# Mutating a minibinder against a Desulfonatronum DUF4911 protein

The target is a DUF4911 domain-containing protein from Desulfonatronum.

Target sequence: MSESNTGRGPRWSSRIYLRVDPGDIAVMKFFLEACDNLAFLSTISPHTAVARLVFAPDQEIEVRRFLHAVALETPWTEVWSCRGNEP

Starting binder: MSESNLEILRLFLRFKREHPDKFKKNEKAFYALLGEAVKRRNVELFKRGIDRFLKESGGITPEEMIKIVEEQ

Here is the predicted structure of the unmutated complex.
């Protein structure tokens, strides 16, 4: 299936794990979906407020703009992230 | 992402933080307002909806909110 110059590995999306107020997760999820499903946001740990964003690697700039806008109103921290191998 | 939609996001999060009881009471109507404002990229429509929530003592259904913002 892959014709990538990076080899014949499986394809995967970019991911950002973040800690954010659980009360804001639903708003963020709805907004991302309303913006042409920019990224998929899901709760990883409801008690620790860790959420995961999954998105196509070529959307990273737009996802980062979204996260910046969120940061202006409510704090979040990046726990971990990795870049996907295909746009 | 349009600058209008980023502003709508910020206003939504700010309202939720500043008026959590009104947000919770009218949650479905808020999401209907958000969806419509984002679809139209219309910050002023969103602000008009917010002003209505601040003035309304009772609940607003999603359908009522859409009618309100389309009238003015």

All structures and changes in binding described here are computed predictions, and none has been checked by experiment.

1. N5L and F12N together make predicted binding far weaker. In the binder's first helix, Asn5 only grazes the target's Phe31 and Cys35, while Phe12 rests against target Val27. The variant cannot be placed reliably, so its contacts are unknown. Replacing an aromatic ring with a small polar amide may remove useful hydrophobic cover, though Leu5 could also be responsible.

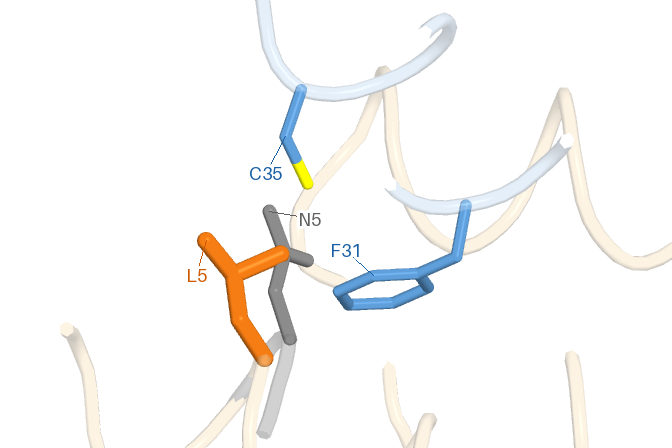
N5L near target Phe31 and Cys35, with the variant laid onto the earlier pose, the old side chain gray, the new one orange and target residues blue. The close-ups each come from a single predicted structure, whose polar contacts are dashed; the text counts only contacts that most of the models share.

2. N5Q with S57T gives a predicted gain and becomes the working design. Glutamine, one carbon longer than asparagine, turns the glancing contact with target Phe31 into proper packing. Binder Met1 also picks up target Leu38, although binder Arg10 loses its salt bridge to Glu73. Loop residue 57 makes no lasting target contact in either form, so Gln5 is the likelier contributor.

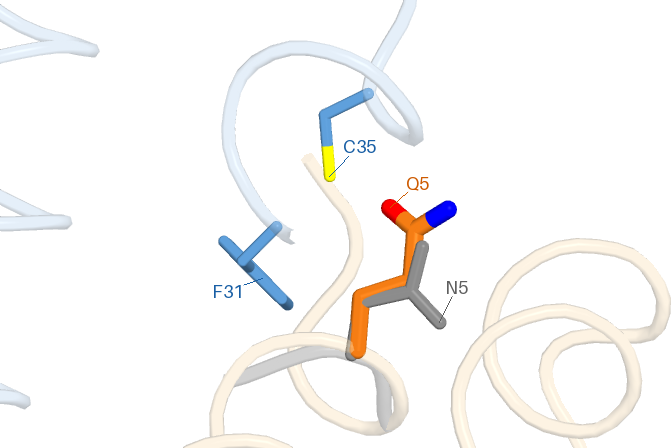
N5Q with target Phe31 and Cys35.

3. Q5F plus V38F scores below the working design. Both rings reach more of the target: Phe5 adds Ala34 and Cys35, and Phe38, on the second helix, adds Phe30. However, binder Met1 leaves target Phe31, and binder Tyr31 loses both its packing and its hydrogen bond at target Val27. The added bulk may displace neighbors that already fit well.

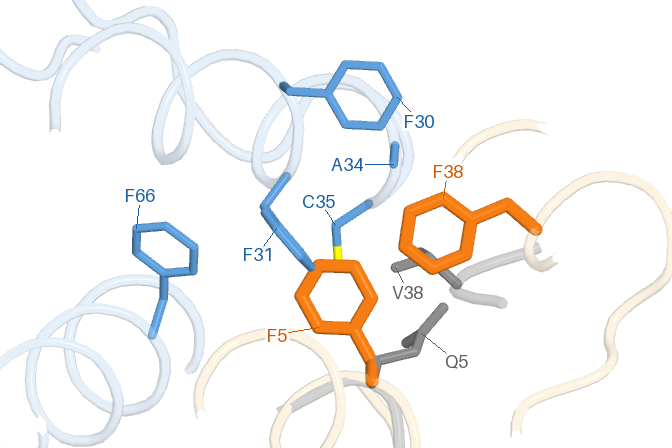
V38F and Q5F with target Phe30, Phe31, Ala34, Cys35 and Phe66.

4. L9M and L13I bring a large predicted loss. Met9 keeps leucine's contacts with target Phe31 and Phe66 and extends to Ala69 and Val70. Ile13 stays on target Glu73 but trades Val70 for Thr74, and binder Gln5 comes off target Phe31. Both mutations preserve hydrophobicity, which suggests that shape matters along this face of the first helix.

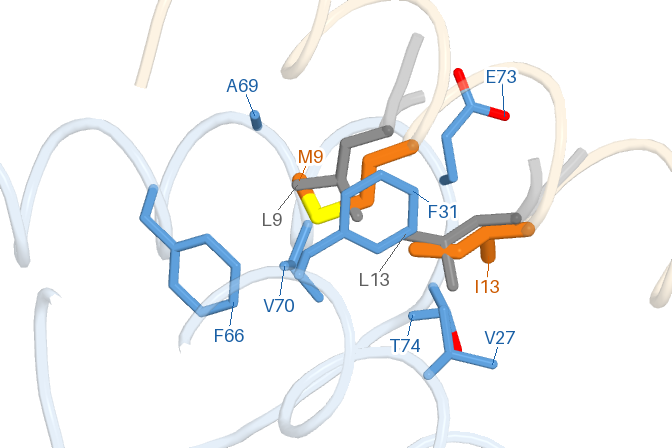
L9M and L13I among target Val27, Phe31, Phe66, Ala69, Val70, Glu73 and Thr74.

5. With R14Q and V38P, predicted binding is weaker. Binder Arg14 forms a salt bridge with target Glu73, which neutral glutamine only brushes. Pro38 keeps valine's contacts with target Phe31 and Ala34 and adds Cys35, but proline lacks the backbone NH that a helix normally uses. Either the lost charge or a strained helix could account for the result.

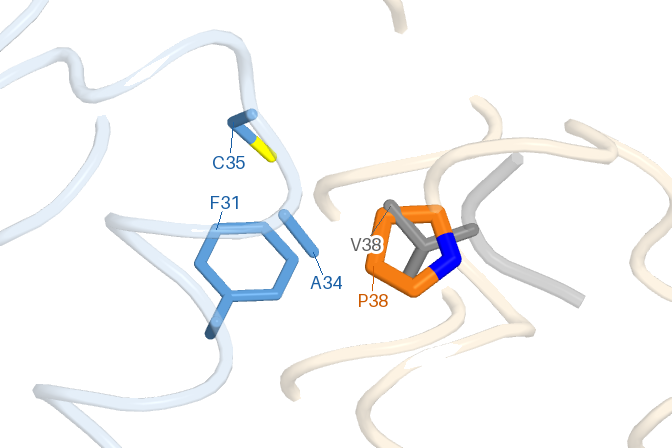
V38P with target Phe31, Ala34 and Cys35.

6. L9M, now paired with G35W, scores far below the working design. Met9 again extends to target Ala69 and Val70. On the second helix, Gly35 hardly meets target Phe30, whereas tryptophan lies against both Phe30 and Ala34. Binder Tyr31 loses its hydrogen bond to the target's Val27 backbone, but the otherwise broader contacts do not explain so large a drop.

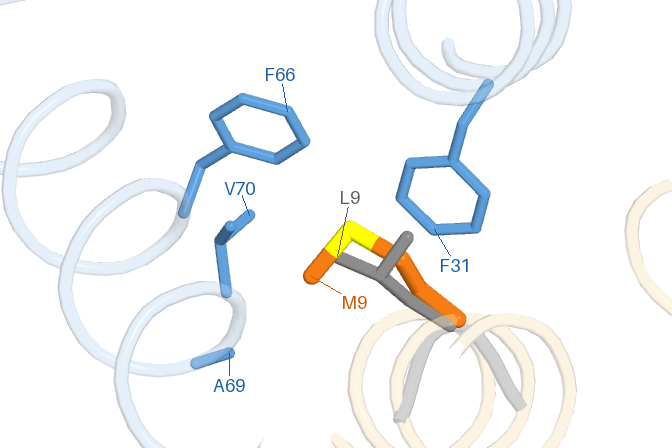
L9M with target Phe31, Phe66, Ala69 and Val70.

7. E3Q and L34K produce a predicted loss. Gln3 cannot keep the salt bridge that binder Glu3 makes with target Arg65, and nearly loses contact. Binder residue 34, on the second helix, shifts from target Phe30 to Phe31, while Met1 and Gln5 lose their hold on that ring. Removing a charge pair and bringing lysine to an aromatic patch are both plausible costs.

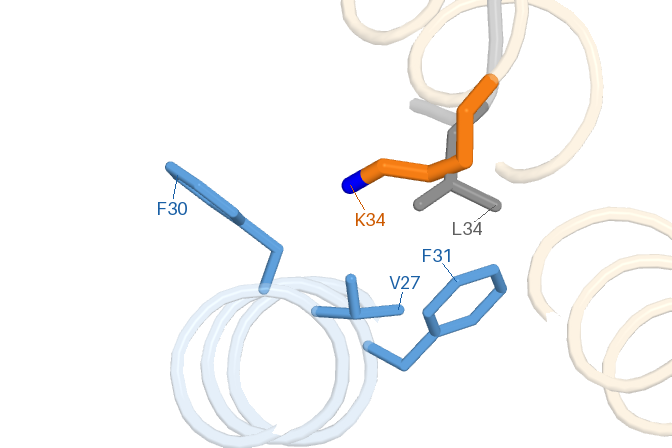
L34K with target Val27, Phe30 and Phe31.

8. Predicted binding is stronger with I8A and V38I, and both are carried forward. Ile38 meets the same target residues as valine, Phe31 and Ala34, and its extra carbon may fill the space more snugly. Binder residue 8 has no persistent target contact before or after, though alanine favors a helix. Elsewhere, binder Leu13 gains target Asp24 and Met1 leaves Cys35.

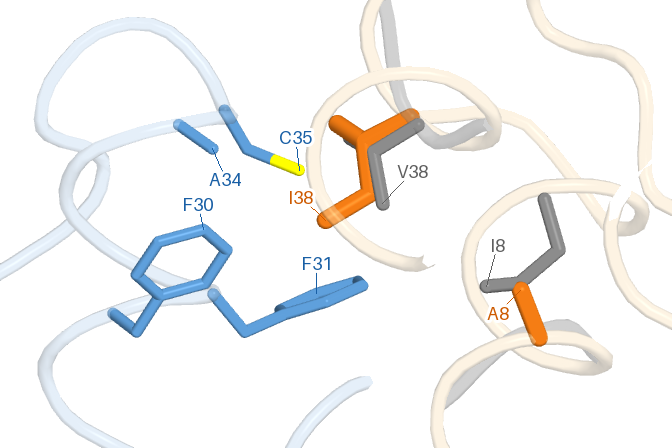
V38I and I8A with target Phe30, Phe31, Ala34 and Cys35.

9. E3D with F46A scores above the working design and replaces it. The shorter Asp3 retains the salt bridge to target Arg65, while residue 46, in the third helix, makes no regular target contact in either form. Binder Arg10 regains its salt bridge to target Glu73, and Leu13 and Lys16 settle against target Val27 as Phe12 leaves it. A subtle repositioning may be responsible, but it cannot be assigned to either mutation.

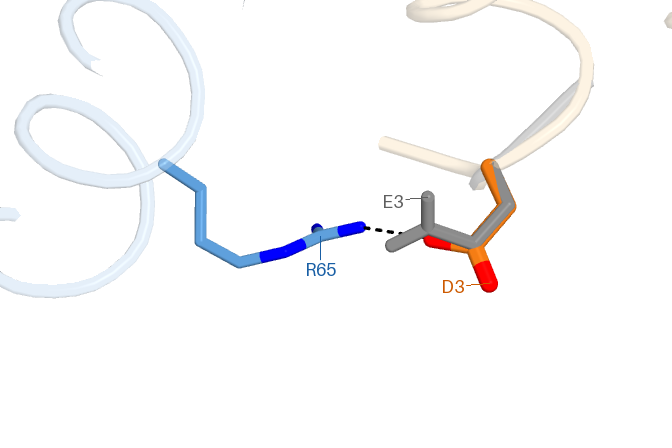
E3D with target Arg65.

10. Y31F and G59P leave predicted binding about the same, and neither is adopted. The binder's new Phe31 covers target Ala26, Val27 and Phe30 just as tyrosine does, and loop residue 59 remains out of steady contact. By this stage binder Tyr31 no longer hydrogen-bonds to the target, so its hydroxyl appears dispensable.

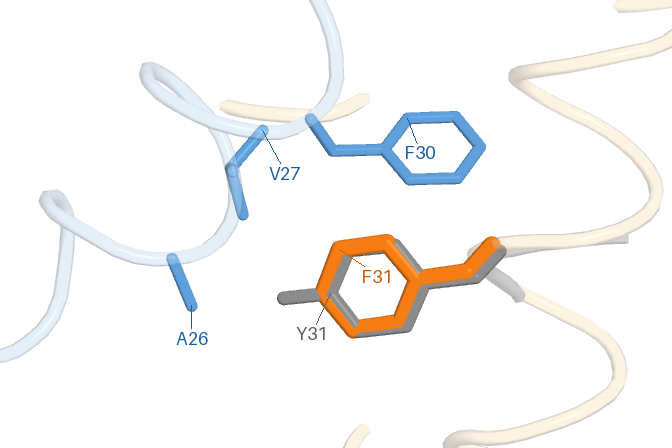
Y31F with target Ala26, Val27 and Phe30.

11. R17Y and L34Y weaken predicted binding. Binder Arg17 holds target Glu73 through a salt bridge and a hydrogen bond to its backbone, whereas tyrosine makes no lasting contact. Tyr34 adds target Phe31 to Phe30, but binder Met1 loses packing against target Phe31, Glu62 and Arg65. The extra aromatic contact apparently cannot offset these losses.

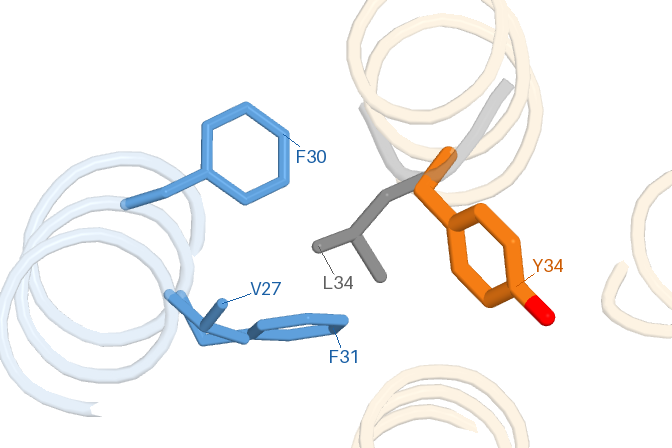
L34Y with target Val27, Phe30 and Phe31.

12. The predicted loss from L9K and R10M is large. Binder Leu9 normally sits against target Phe31 and Phe66, and Arg10 lies along Ala69 and Leu72 while pairing with Glu73. No trustworthy binding arrangement emerges for the variant. The mutations probably work against both surfaces, putting a charge on the aromatic patch and removing one beside the acid.

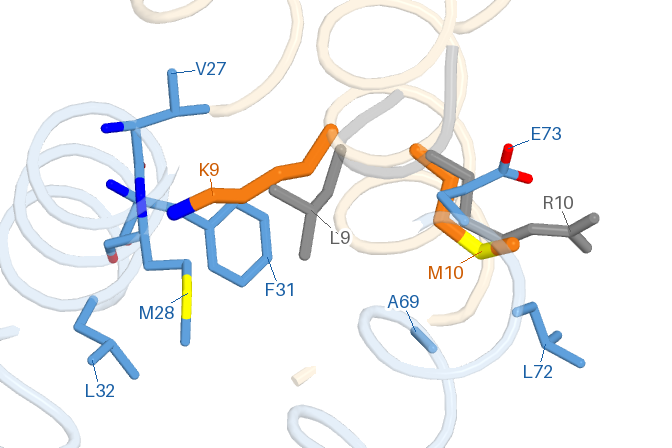
R10M and L9K laid onto the earlier pose, with target Val27, Met28, Phe31, Leu32, Ala69, Leu72 and Glu73.

13. L13K with L34M makes predicted binding much weaker. Binder Leu13 sits among target Asp24, Val27, Val70 and Glu73, and Leu34 rests on target Phe30. The variant's placement is too uncertain to show new contacts. Despite the nearby acids, lysine may be a poor substitute because its charge would be partly buried beside the valines.

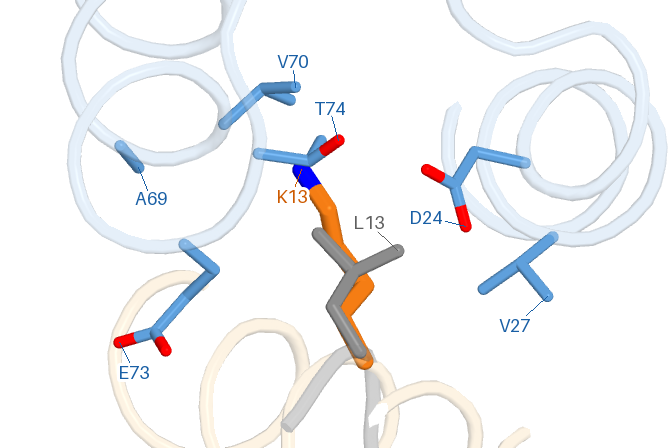
L13K laid onto the earlier pose, with target Asp24, Val27, Ala69, Val70, Glu73 and Thr74.

14. L13H and K16N score far below the working design. His13 keeps target Asp24, Val27 and Glu73 but loses Val70, as Ile13 did in round 4. Asn16 preserves the hydrogen bond to the target's Gly23 backbone, yet gives up lysine's salt bridge to Asp24 and its packing against Val27. Lost hydrophobic fit and lost charge pairing could both contribute.

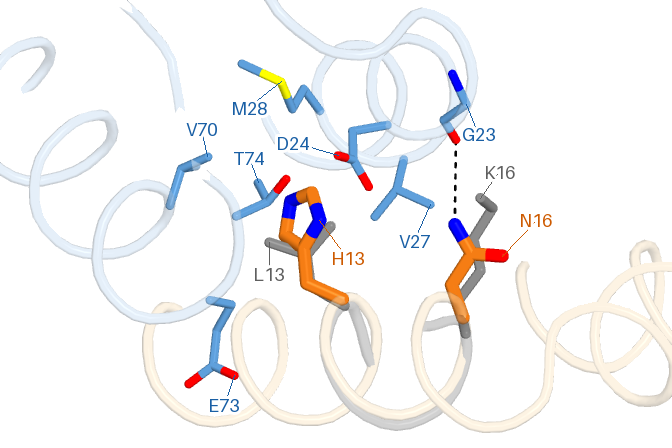
L13H and K16N with target Gly23, Asp24, Val27, Met28, Val70, Glu73 and Thr74.

15. Y31F with L34M makes little predicted difference, so the working design stays. The ring at binder position 31 again keeps its contacts. Met34 spreads from target Phe30 to Val27 and Phe31, while binder Lys16 slips off Val27. Methionine therefore seems tolerated here, which points to L13K as the main cause of the loss in round 13.

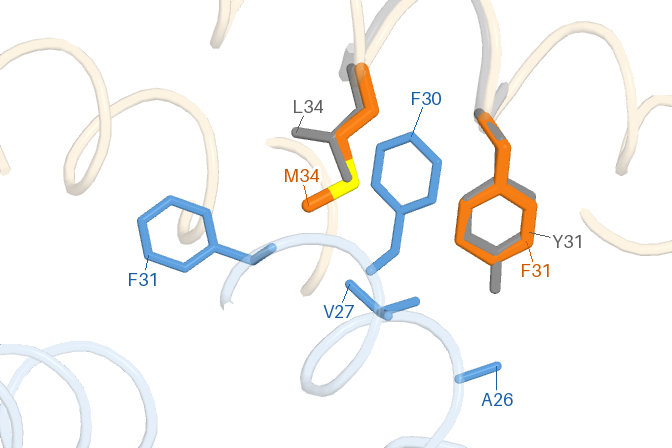
Y31F and L34M with target Ala26, Val27, Phe30 and Phe31.

16. L9I and L34H cause a large predicted loss. Ile9 still meets target Phe31 and Phe66, but the more polar His34 only skims target Phe30. Binder Met1 and Gln5 both lose target Phe31. Isoleucine's branching close to the backbone may shift the first helix, though its effect cannot be separated from that of histidine.

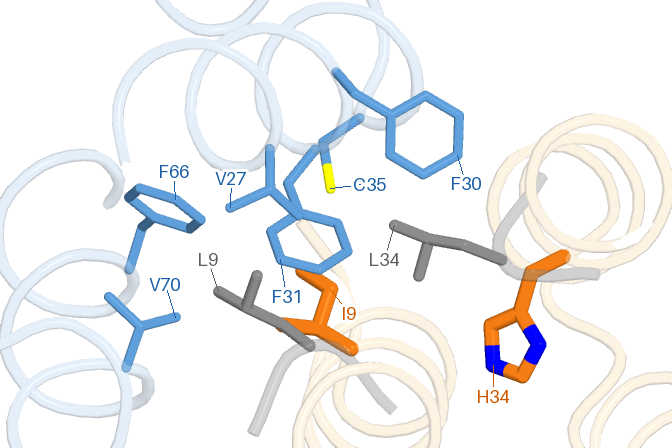
L9I and L34H with target Val27, Phe30, Phe31, Cys35, Phe66 and Val70.

17. L9M with L34F scores below the working design. Met9 once more reaches target Ala69 and Val70, and binder Phe34 contacts both target Phe30 and Phe31. As with Tyr34 in round 11, binder Met1 loses packing against target Phe31, Glu62 and Arg65. A large ring at position 34 may disturb the seating of the binder's N-terminus.

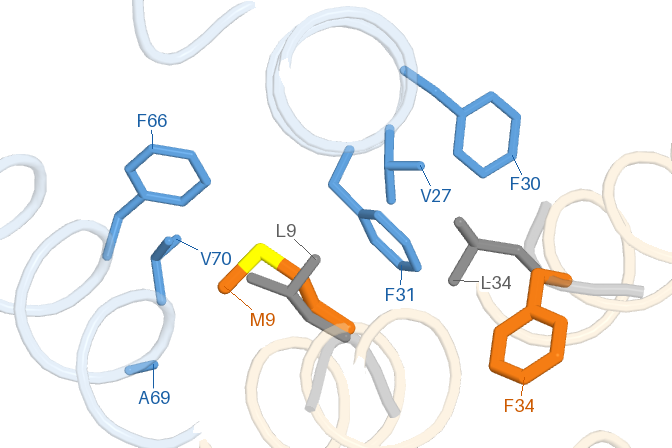
L9M and L34F with target Val27, Phe30, Phe31, Phe66, Ala69 and Val70.

The best design is the one from round 9, carrying E3D, N5Q, I8A, S57T, V38I and F46A. Its interface is modelled with confidence, and its predicted binding is far stronger than that of the starting binder.

Final binder: MSDSQLEALRLFLRFKREHPDKFKKNEKAFYALLGEAIKRRNVELAKRGIDRFLKETGGITPEEMIKIVEEQ

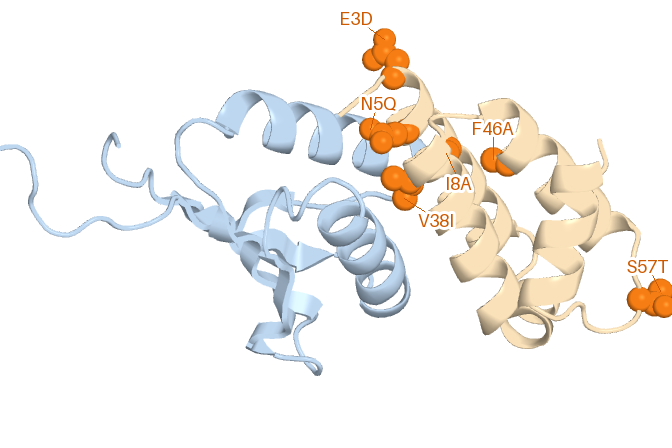
The final complex, with the target pale blue, the binder pale orange and side chains that differ from the start as orange spheres.

The predictions favor closely fitting hydrophobic side chains over the target's Val27, Phe30, Phe31, Phe66 and Val70, although paired mutations leave most individual contributions uncertain. Binder Leu9 and Leu13 are best kept, since every variant replacing either loses predicted binding. Met1, Gln5, Leu6 and Ile38 complete the packing around target Phe31. Binder position 31 accepts tyrosine or phenylalanine, and position 34 leucine or methionine.

Around this core, the predictions favor complementary charges: an acid at binder position 3 for target Arg65, Lys16 for target Asp24, and Arg10, Arg14 and Arg17 for target Glu73. They argue against removing these charges, placing polar or charged groups at binder positions 9, 13 or 34, and putting proline at 38. Large rings at 5, 34, 35 or 38 also look best avoided, as they touch more of the target but appear only in designs with weaker predicted binding.